Biochemist: The target is a helix-turn-helix transcriptional regulator from Streptomyces uncialis.

Target sequence: MTAAPLASRTLPPPVVDLLRLTARGIHLSTAVRILGQHPEQARLRLERAARACGVTGNAALAYVACEAGLLPEPNPRQPPKHLRLTERERDVLPHLAAGVTSEDIALRLNCPPAEVRHTRCGLCSAFMAANSTHFVTVARATGLPRTPYRQESAP

Starting minibinder: MNIKDLEKANEKAMEEGKVDELAKKLKEAYEKAKKEGDKPAVKEIEKMMKYVDFAKKQNEELVKEL

Backbone model:
């Protein structure tokens, strides 16, 4: 099943609040504390919201929220100077930019998950992203290509 | 803990914001790699430690902007 556009399916306000902070690069634990949410409840809210949108993980949820206009558009950013991507980095980048998990990227590329995790560490570092959730926003600001979860993979 | 295990732990910790726990694991692995003379491992762990330090500083700066 293709996840409906978020404009037709709203996210709970506590989830949007968490995503607004984490998509900026603020750590999830810090965002939870700032917002006064209970840590385990926050984790469960995010997990359930991602499942309802047909995606896995907070990065993919943040991506879908951006596409639906629920999060502010980031200010444009220039790509890192002297950036030269390996072939693997070029393969991984568009999936990571759409918040796809390392496990699912590995399945898509038919390569070991460890190789994907190594590549994402390098990409996050190169683009000065704090983690995969933040990379979604950085990639958006930079204008990078993105390949979201496929519609046919949704139940 | 080998490099692959550290990268997996890094991914999880950075998403959850458990950066202090990760920094301790990286420091322990760094000291072990140095003691064993494993220069390639030392370099990879140093890269991860530098990235973790960057992420901590960025988090602090972003919070100040709130």
């Amino acid at each position: 099943m293709t996840a409906a556009p978020l404009a037709s399916r709203t996210l709970p306000p506590p989830v949007v609040d968490l995503l607004r902070l984490t998509a900026r690069g603020i750590h999830l634990s810090t965002a939870v504390r700032i917002l006064g949410q209970h840590p385990e409840q926050a984790r469960l809210r995010l997990e359930r919201a991602a499942r309802a949108c047909g995606v896995t993980g907070n990065a993919a949820l943040a991506y879908v929220a951006c596409e639906a206009g629920l999060l502010p558009e980031p200010n444009p950013r220039q790509p890192p100077k002297h950036l030269r991507l390996t072939e693997r980095e070029r393969d991984v980048l568009p999936h990571l930019a759409a918040g796809v998990t390392s496990e699912d990227i590995a399945l898509r590329l038919n390569c070991p998950p460890a190789e994907v995790r190594h590549t994402r560490c390098g990409l996050c570092s190169a683009f000065m992203a704090a983690n995969s959730t933040h990379f979604v926003t950085v990639a958006r600001a930079t204008g990078l290509p993105r390949t979201p979860y496929r519609q046919e993979s949704a139940p | 803990m080998n490099i692959k295990d550290l990268e997996k732990a890094n991914e999880k910790a950075m998403e959850e914001g458990k950066v202090d726990e990760l920094a301790k694991k990286l420091k322990e692995a760094y000291e072990k790699a140095k003691k064993e003379g494993d220069k390639p491992a030392v370099k990879e762990i140093e890269k991860m430690m530098k990235y973790v330090d960057f992420a901590k500083k960025q988090n602090e700066e972003l919070v100040k902007e709130l």

Every structure and every effect on binding discussed here is a computational prediction, not a measurement.

What is your verdict on Phe54Trp, in the binder's third helix, where phenylalanine rests against target Met128?

Structural biologist: Favourable; predicted binding goes up, and this mutant becomes the working design. Tryptophan keeps the Met128 contact and also reaches Ala129 and Ala130 in the same target loop. The larger ring probably helps by covering more nonpolar surface.

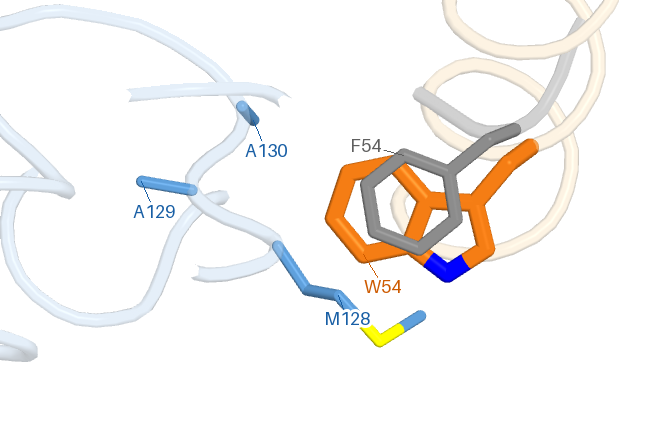
Phe54Trp, with the old side chain in gray, the new one in orange, and target Met128, Ala129 and Ala130 in blue. Dashes in these pictures mark polar contacts in a single prediction; the text goes by what most predictions agree on, which may be fewer bonds.

Biochemist: Val19, in the binder's second helix, lies against target His27. In short, what should Val19Phe do?

Structural biologist: It is expected to diminish binding, so valine stays. Phenylalanine still meets only His27. Elsewhere, binder Glu15 and Asn59 gain hydrogen bonds to that target loop, while Glu15 loses one to target Ser132. These mixed changes don't clearly explain the decline.

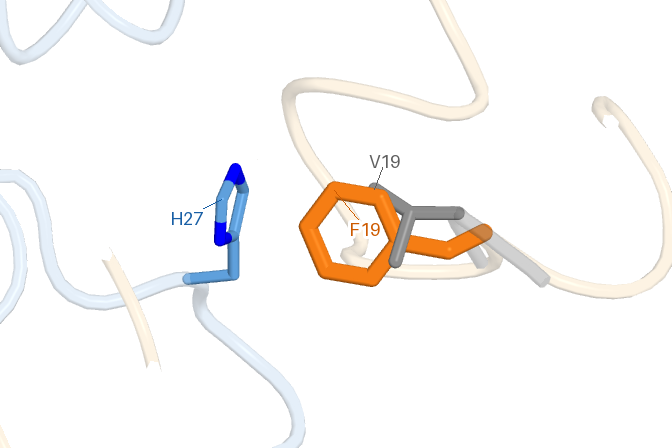
Val19Phe beside target His27.

Biochemist: In the binder's third helix, Lys56 grazes target His27, while Asn59 sits against it and hydrogen-bonds to its backbone and to target Thr30. Would dropping Lys56Thr with Asn59Leu mean missing a better binder?

Structural biologist: No, drop it; predicted binding falls sharply, and the mutant cannot be placed reliably on the target. Leucine's side chain cannot make asparagine's hydrogen bonds, a plausible cause, though the two substitutions aren't separated.

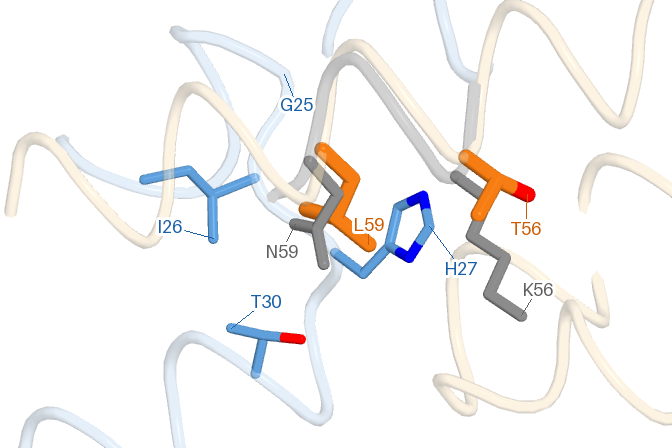
Lys56Thr and Asn59Leu overlaid on the earlier design's pose, near target His27 and Thr30.

Biochemist: Val19Phe with Asn59Asp changes two binder residues that touch target His27. Is that stronger or weaker than the working design?

Structural biologist: Much weaker, by prediction. Both new residues contact His27, but Asp59 lacks the hydrogen bond to target Thr30, and binder Glu15 and Tyr51 lose some packing. The added negative charge may be unwelcome, although Val19Phe is already unfavourable alone.

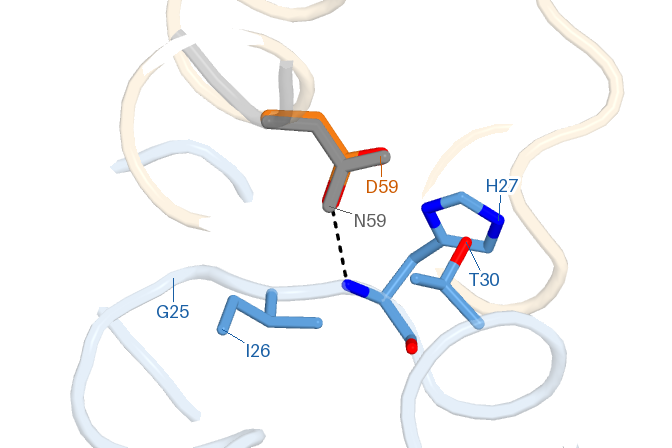
Asn59Asp with target Gly25, Ile26, His27 and Thr30.

Biochemist: The binder's C-terminal Leu66 nestles against target Leu21, Ile26 and Ile34. How do you judge Leu66Ala?

Structural biologist: Unfavourable; computed binding goes down. Alanine only skims target Leu21, Arg24 and Ile26, and no longer reaches Ile34. A methyl group is probably too small to cover this hydrophobic patch, so leucine stays.

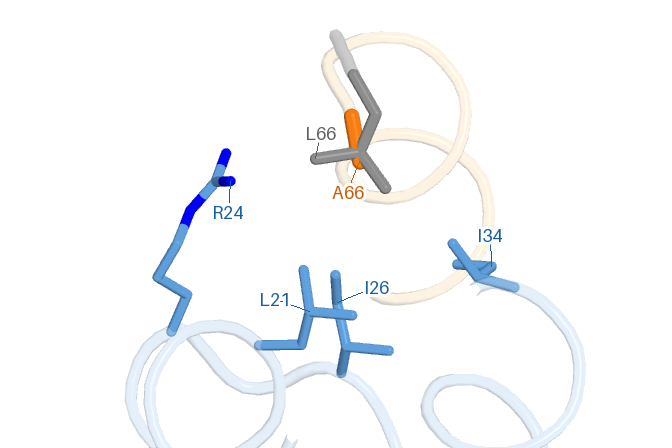
Leu66Ala among target Leu21, Arg24, Ile26 and Ile34.

Biochemist: Lys4, in the binder's first helix, brushes target Ala114, and binder Asn59 bonds to target His27 and Thr30. What do you expect from Lys4Asp with Asn59Asp?

Structural biologist: The pair is expected to diminish binding. Asp4 forms a salt bridge with target Arg117 and Asp59 keeps asparagine's hydrogen bonds, but binder Glu15 loses contacts with target Ser132. A new salt bridge evidently doesn't guarantee a gain, and this mutant alone can't show which substitution costs more.

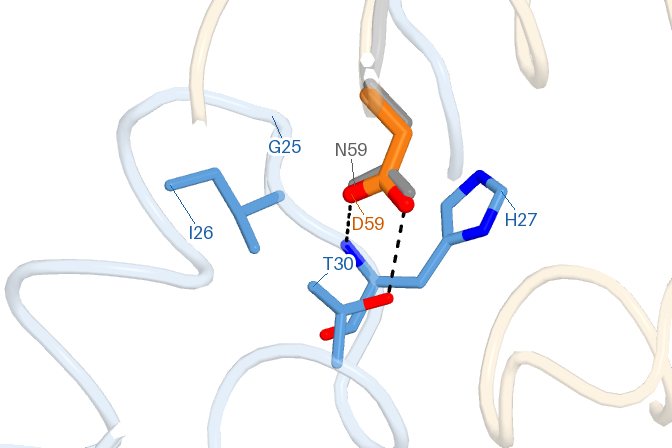
Asn59Asp near target His27 and Thr30.

Biochemist: In the binder's first helix, Asn10 lightly touches target Arg120 and Cys121, and the Glu16 backbone bonds to target Ser29. Would skipping Asn10Tyr with Glu16Met cost us a better binder?

Structural biologist: No; modelled binding declines steeply. Tyr10 settles on target Cys121 and Met16 on target Leu28, with the Ser29 bonds intact, but binder Glu15 loses contacts with target Asn131 and Ser132. The new side chains may shift how the helix sits, though neither can be singled out.

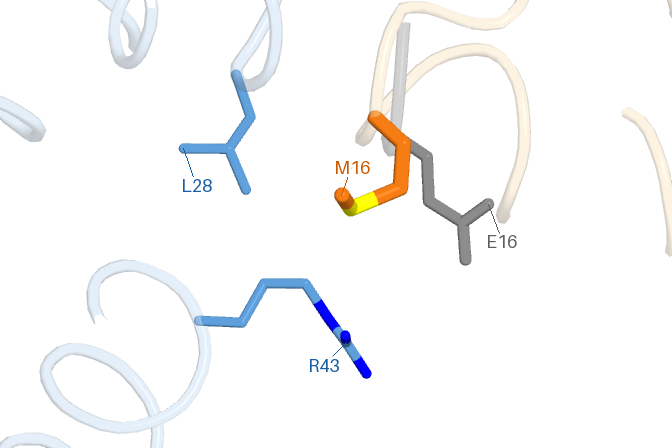
Glu16Met with target Leu28 and Arg43.

Biochemist: Binder Met14 and Glu16 use their backbones to bond to target Asn131 and Ser29, respectively. Does Met14Gln with Glu16Phe make a stronger binder or a weaker one?

Structural biologist: A far weaker one is predicted, with no dependable bound arrangement to inspect. Both mutants that put a hydrophobic residue at position 16 fare badly, but each carries another substitution, so that link is only a suspicion.

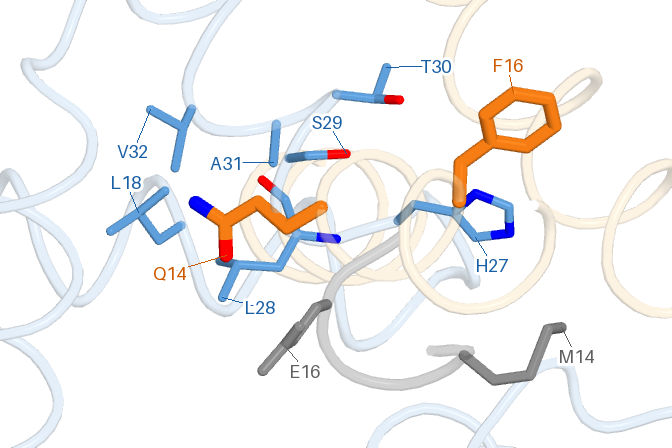
Met14Gln and Glu16Phe overlaid on the earlier design's pose, near target His27, Leu28 and Ser29.

Biochemist: Glu15, in the binder's first helix, touches target Asn131 and hydrogen-bonds to the side chain and backbone of target Ser132. Your verdict on Glu15Asn?

Structural biologist: Neutral; predicted binding is about flat, and glutamate stays. Asparagine preserves the Ser132 bonds, although some packing and backbone bonds from binder Met14 and Glu16 disappear. This suggests a polar group can serve here without a negative charge.

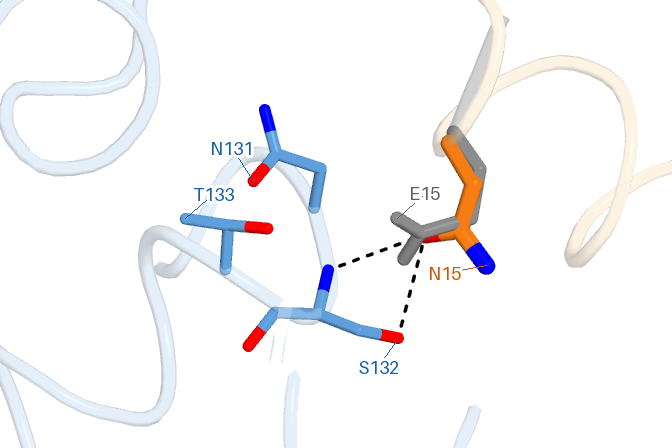
Glu15Asn beside target Asn131, Ser132 and Thr133.

Biochemist: Near the end of the binder's third helix, Glu65 makes a salt bridge with target Arg24. Briefly, what is the effect of Glu65Asn?

Structural biologist: Essentially none is expected, and it isn't carried forward. Asparagine makes no lasting contact with the target, so the salt bridge seems dispensable. Such pairs often add little when water competes for both charges.

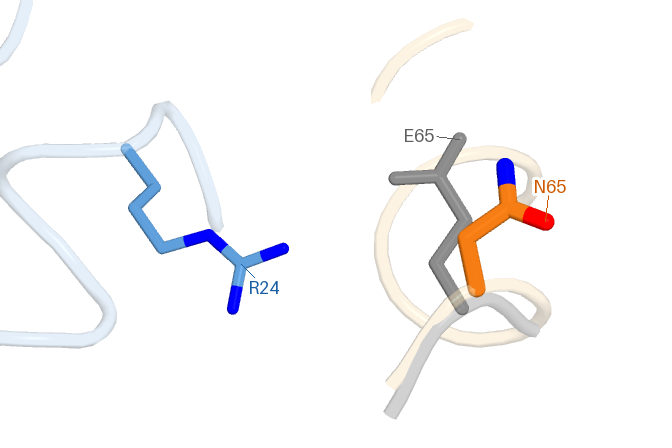
Glu65Asn and target Arg24.

Biochemist: Glu11, in the binder's first helix, hydrogen-bonds to target Ser102, lies against Arg117 and forms a salt bridge with Arg120. If I leave out Glu11Trp, do I miss a better binder?

Structural biologist: No, leave it out; predicted binding drops a long way. Tryptophan lies against target Arg120, Cys121 and Cys124, but the salt bridge and hydrogen bond are gone, as is binder Met14's bond to target Asn131. This arginine-rich spot appears to suit a carboxylate much better than a bulky ring.

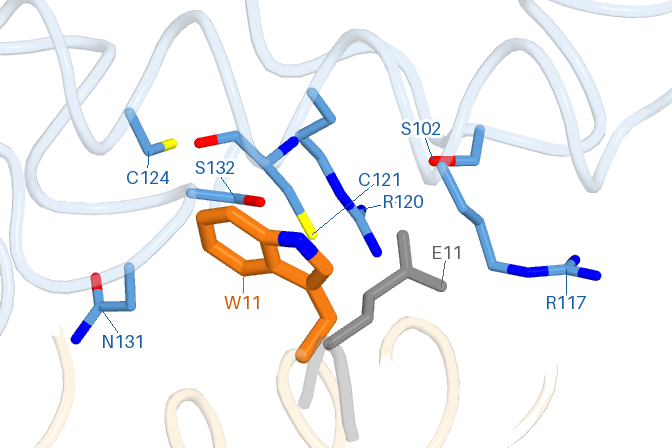
Glu11Trp among target Ser102, Arg117, Arg120, Cys121 and Cys124.

Biochemist: Binder Lys56 makes only glancing contact with target His27. Is Lys56Ala stronger or weaker than the working design?

Structural biologist: Neither; it is predicted to bind about equally, so lysine stays. Alanine also just brushes His27, and binder Glu16 loses a backbone bond to target Ser29. Lysine seems to contribute little, which points toward Asn59Leu in the earlier pair, although threonine need not behave like alanine.

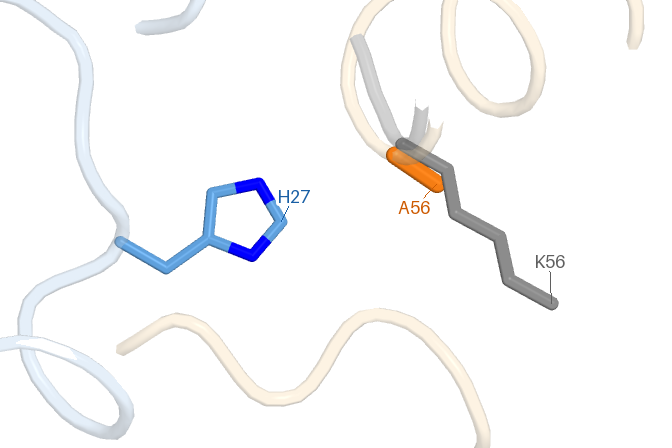
Lys56Ala beside target His27.

Biochemist: Back to binder Glu15, with its hydrogen bonds to target Ser132. How would you rate Glu15Leu?

Structural biologist: Unfavourable; modelled binding goes down. Leucine offers no side-chain hydrogen bonds and only grazes target Leu28, Asn131, Ser132 and Thr133. Since asparagine is tolerated, the likely problem is lost polarity rather than lost charge.

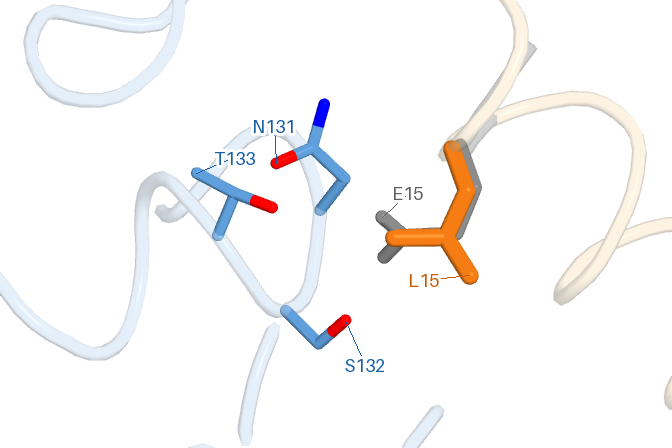
Glu15Leu beside target Asn131, Ser132 and Thr133.

Biochemist: Tyr51, in the binder's third helix, covers target Cys124, Ser125, Ala129 and Ala130, hydrogen-bonding to the alanines' backbones. Binder Val19 touches target His27. What should Val19Phe with Tyr51Phe do?

Structural biologist: The pair is expected to enhance binding, and both join Trp54 in the working design. Phe19 stays on His27, and Phe51 keeps Cys124, Ser125 and Ala129 without the hydrogen bonds. Binder Met14 now packs against target Cys124 and Asn131, and binder Lys18 against target Ser29, while Met14 and Glu15 give up some earlier contacts.

Val19Phe alone is unfavourable, so Tyr51Phe appears to make the difference, at least alongside Phe19. Removing the hydroxyl may let the surrounding surfaces settle together more closely.

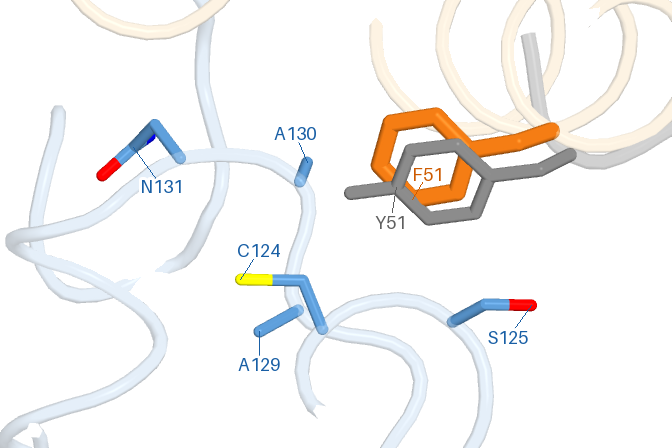
Tyr51Phe with target Cys124, Ser125, Ala129, Ala130 and Asn131.

Biochemist: Binder Asn59 still bonds to target Thr30 and the His27 backbone. Would discarding Asn59Asp, as a single substitution, mean missing a better binder?

Structural biologist: No, discard it; computed binding declines sharply. Aspartate keeps those bonds and adds another to His27, yet binder Glu16, Gly17 and Lys18 all lose contacts with target Ser29. The two side chains are nearly the same shape, so charge is the likely cause, perhaps through the cost of stripping water from a carboxylate.

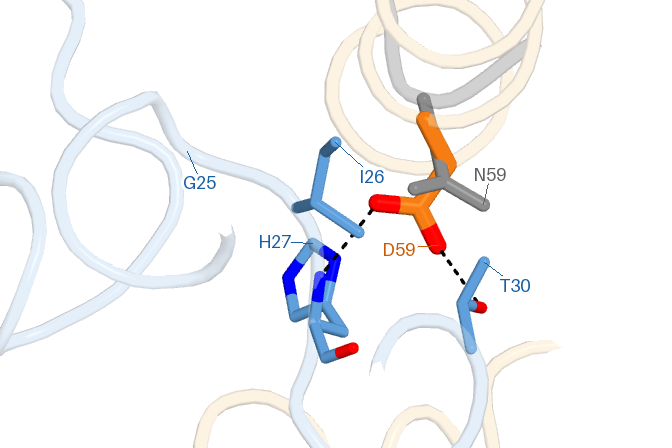
Asn59Asp alongside target Gly25, Ile26, His27 and Thr30.

Biochemist: Lys18, in the loop between the binder's first two helices, leans on target Ser29. Is Lys18Phe a stronger binder or a weaker one?

Structural biologist: A much weaker one in the prediction, which finds no trustworthy placement on the target. A rigid aromatic ring may suit this loop less than flexible, charged lysine, but there are no contacts to confirm that.

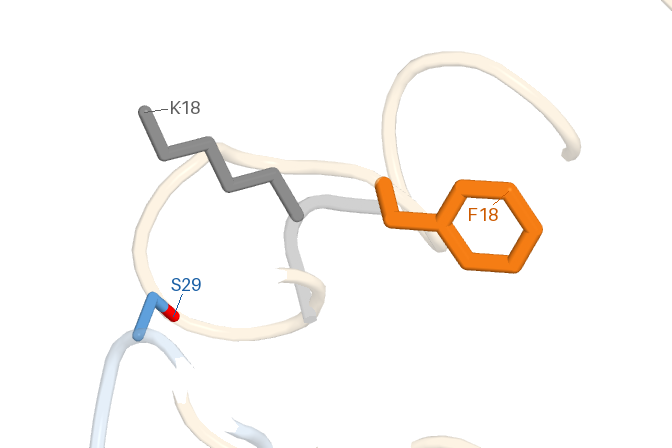
Lys18Phe overlaid on the earlier design's pose, beside target Ser29.

Biochemist: Binder Lys4 now rests on target Ala114, and binder Asn59 holds target His27 and Thr30. What is the verdict on Lys4Asp with Asn59Asp in this working design?

Structural biologist: Strongly unfavourable; predicted binding goes far down. Asp4 again pairs with target Arg117 and Asp59 keeps its bonds, but binder Asn10, Glu11 and Met14 lose packing against target Cys121, Arg117 and Cys124, respectively. Asn59Asp could account for the decline by itself, and the salt bridge doesn't rescue it.

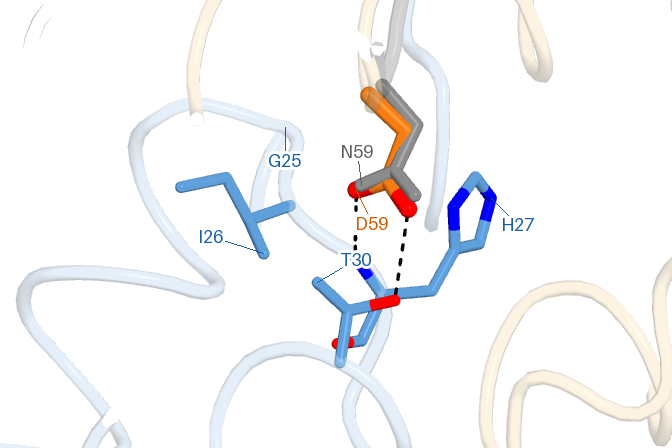
Asn59Asp with target His27 and Thr30 nearby.

Biochemist: Binder Lys18 touches target Ser29, whereas Met49, in the binder's third helix, has no consistent target contact. Would omitting Lys18Phe with Met49Ile lose us a better binder?

Structural biologist: No; predicted binding falls heavily, and the bound position is too uncertain to interpret. Lys18Phe behaves the same way alone, so it is probably responsible. Met49Ile doesn't offset it, and its own effect is unknown.

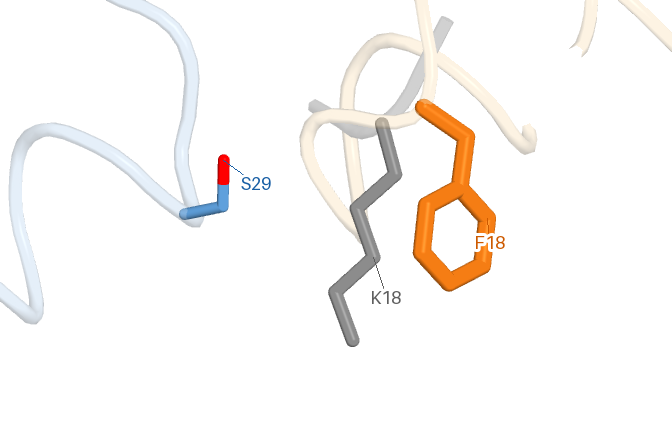
Lys18Phe near target Ser29, with the mutant superimposed on the earlier design's pose.

Biochemist: Which design comes out best overall?

Structural biologist: The one carrying Val19Phe, Tyr51Phe and Phe54Trp. It is predicted to bind better than the starting design, with a confidently modelled interface.

Its sequence: MNIKDLEKANEKAMEEGKFDELAKKLKEAYEKAKKEGDKPAVKEIEKMMKFVDWAKKQNEELVKEL

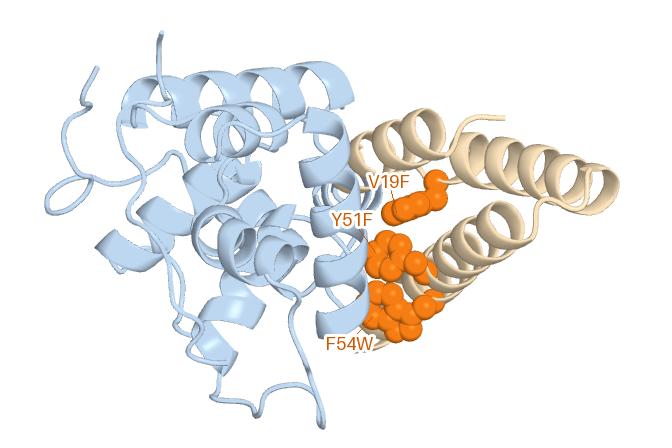
The whole final complex, with the target in pale blue, the binder in pale orange, and the Phe19, Phe51 and Trp54 side chains as orange spheres.

Biochemist: So what does this target want from a binder?

Structural biologist: The predictions favour substantial hydrophobic side chains along the binder's third helix and tail: Phe51 against target Cys124, Ser125 and Ala129, Trp54 across the target's Met128 to Ala130 loop, and Leu66 on target Leu21, Ile26 and Ile34. Binder Phe19, on target His27, is supported only together with Phe51.

They also favour specific polar partners: acidic Glu11 facing target Arg120 and Ser102, and neutral Asn59 facing target His27 and Thr30. Binder position 15 does better polar than as leucine, although Glu15 makes no steady contact in the final complex. The binder's Glu16 to Lys18 stretch, which meets target Ser29, is best preserved, while Lys56Ala and Glu65Asn are tolerated.

The predictions argue against aspartate at binder position 59, tryptophan at 11, phenylalanine at 18 and alanine at 66. They also caution against judging a substitution by one added hydrogen bond or salt bridge, since several mutants gain one, lose contacts elsewhere and are predicted to bind less well.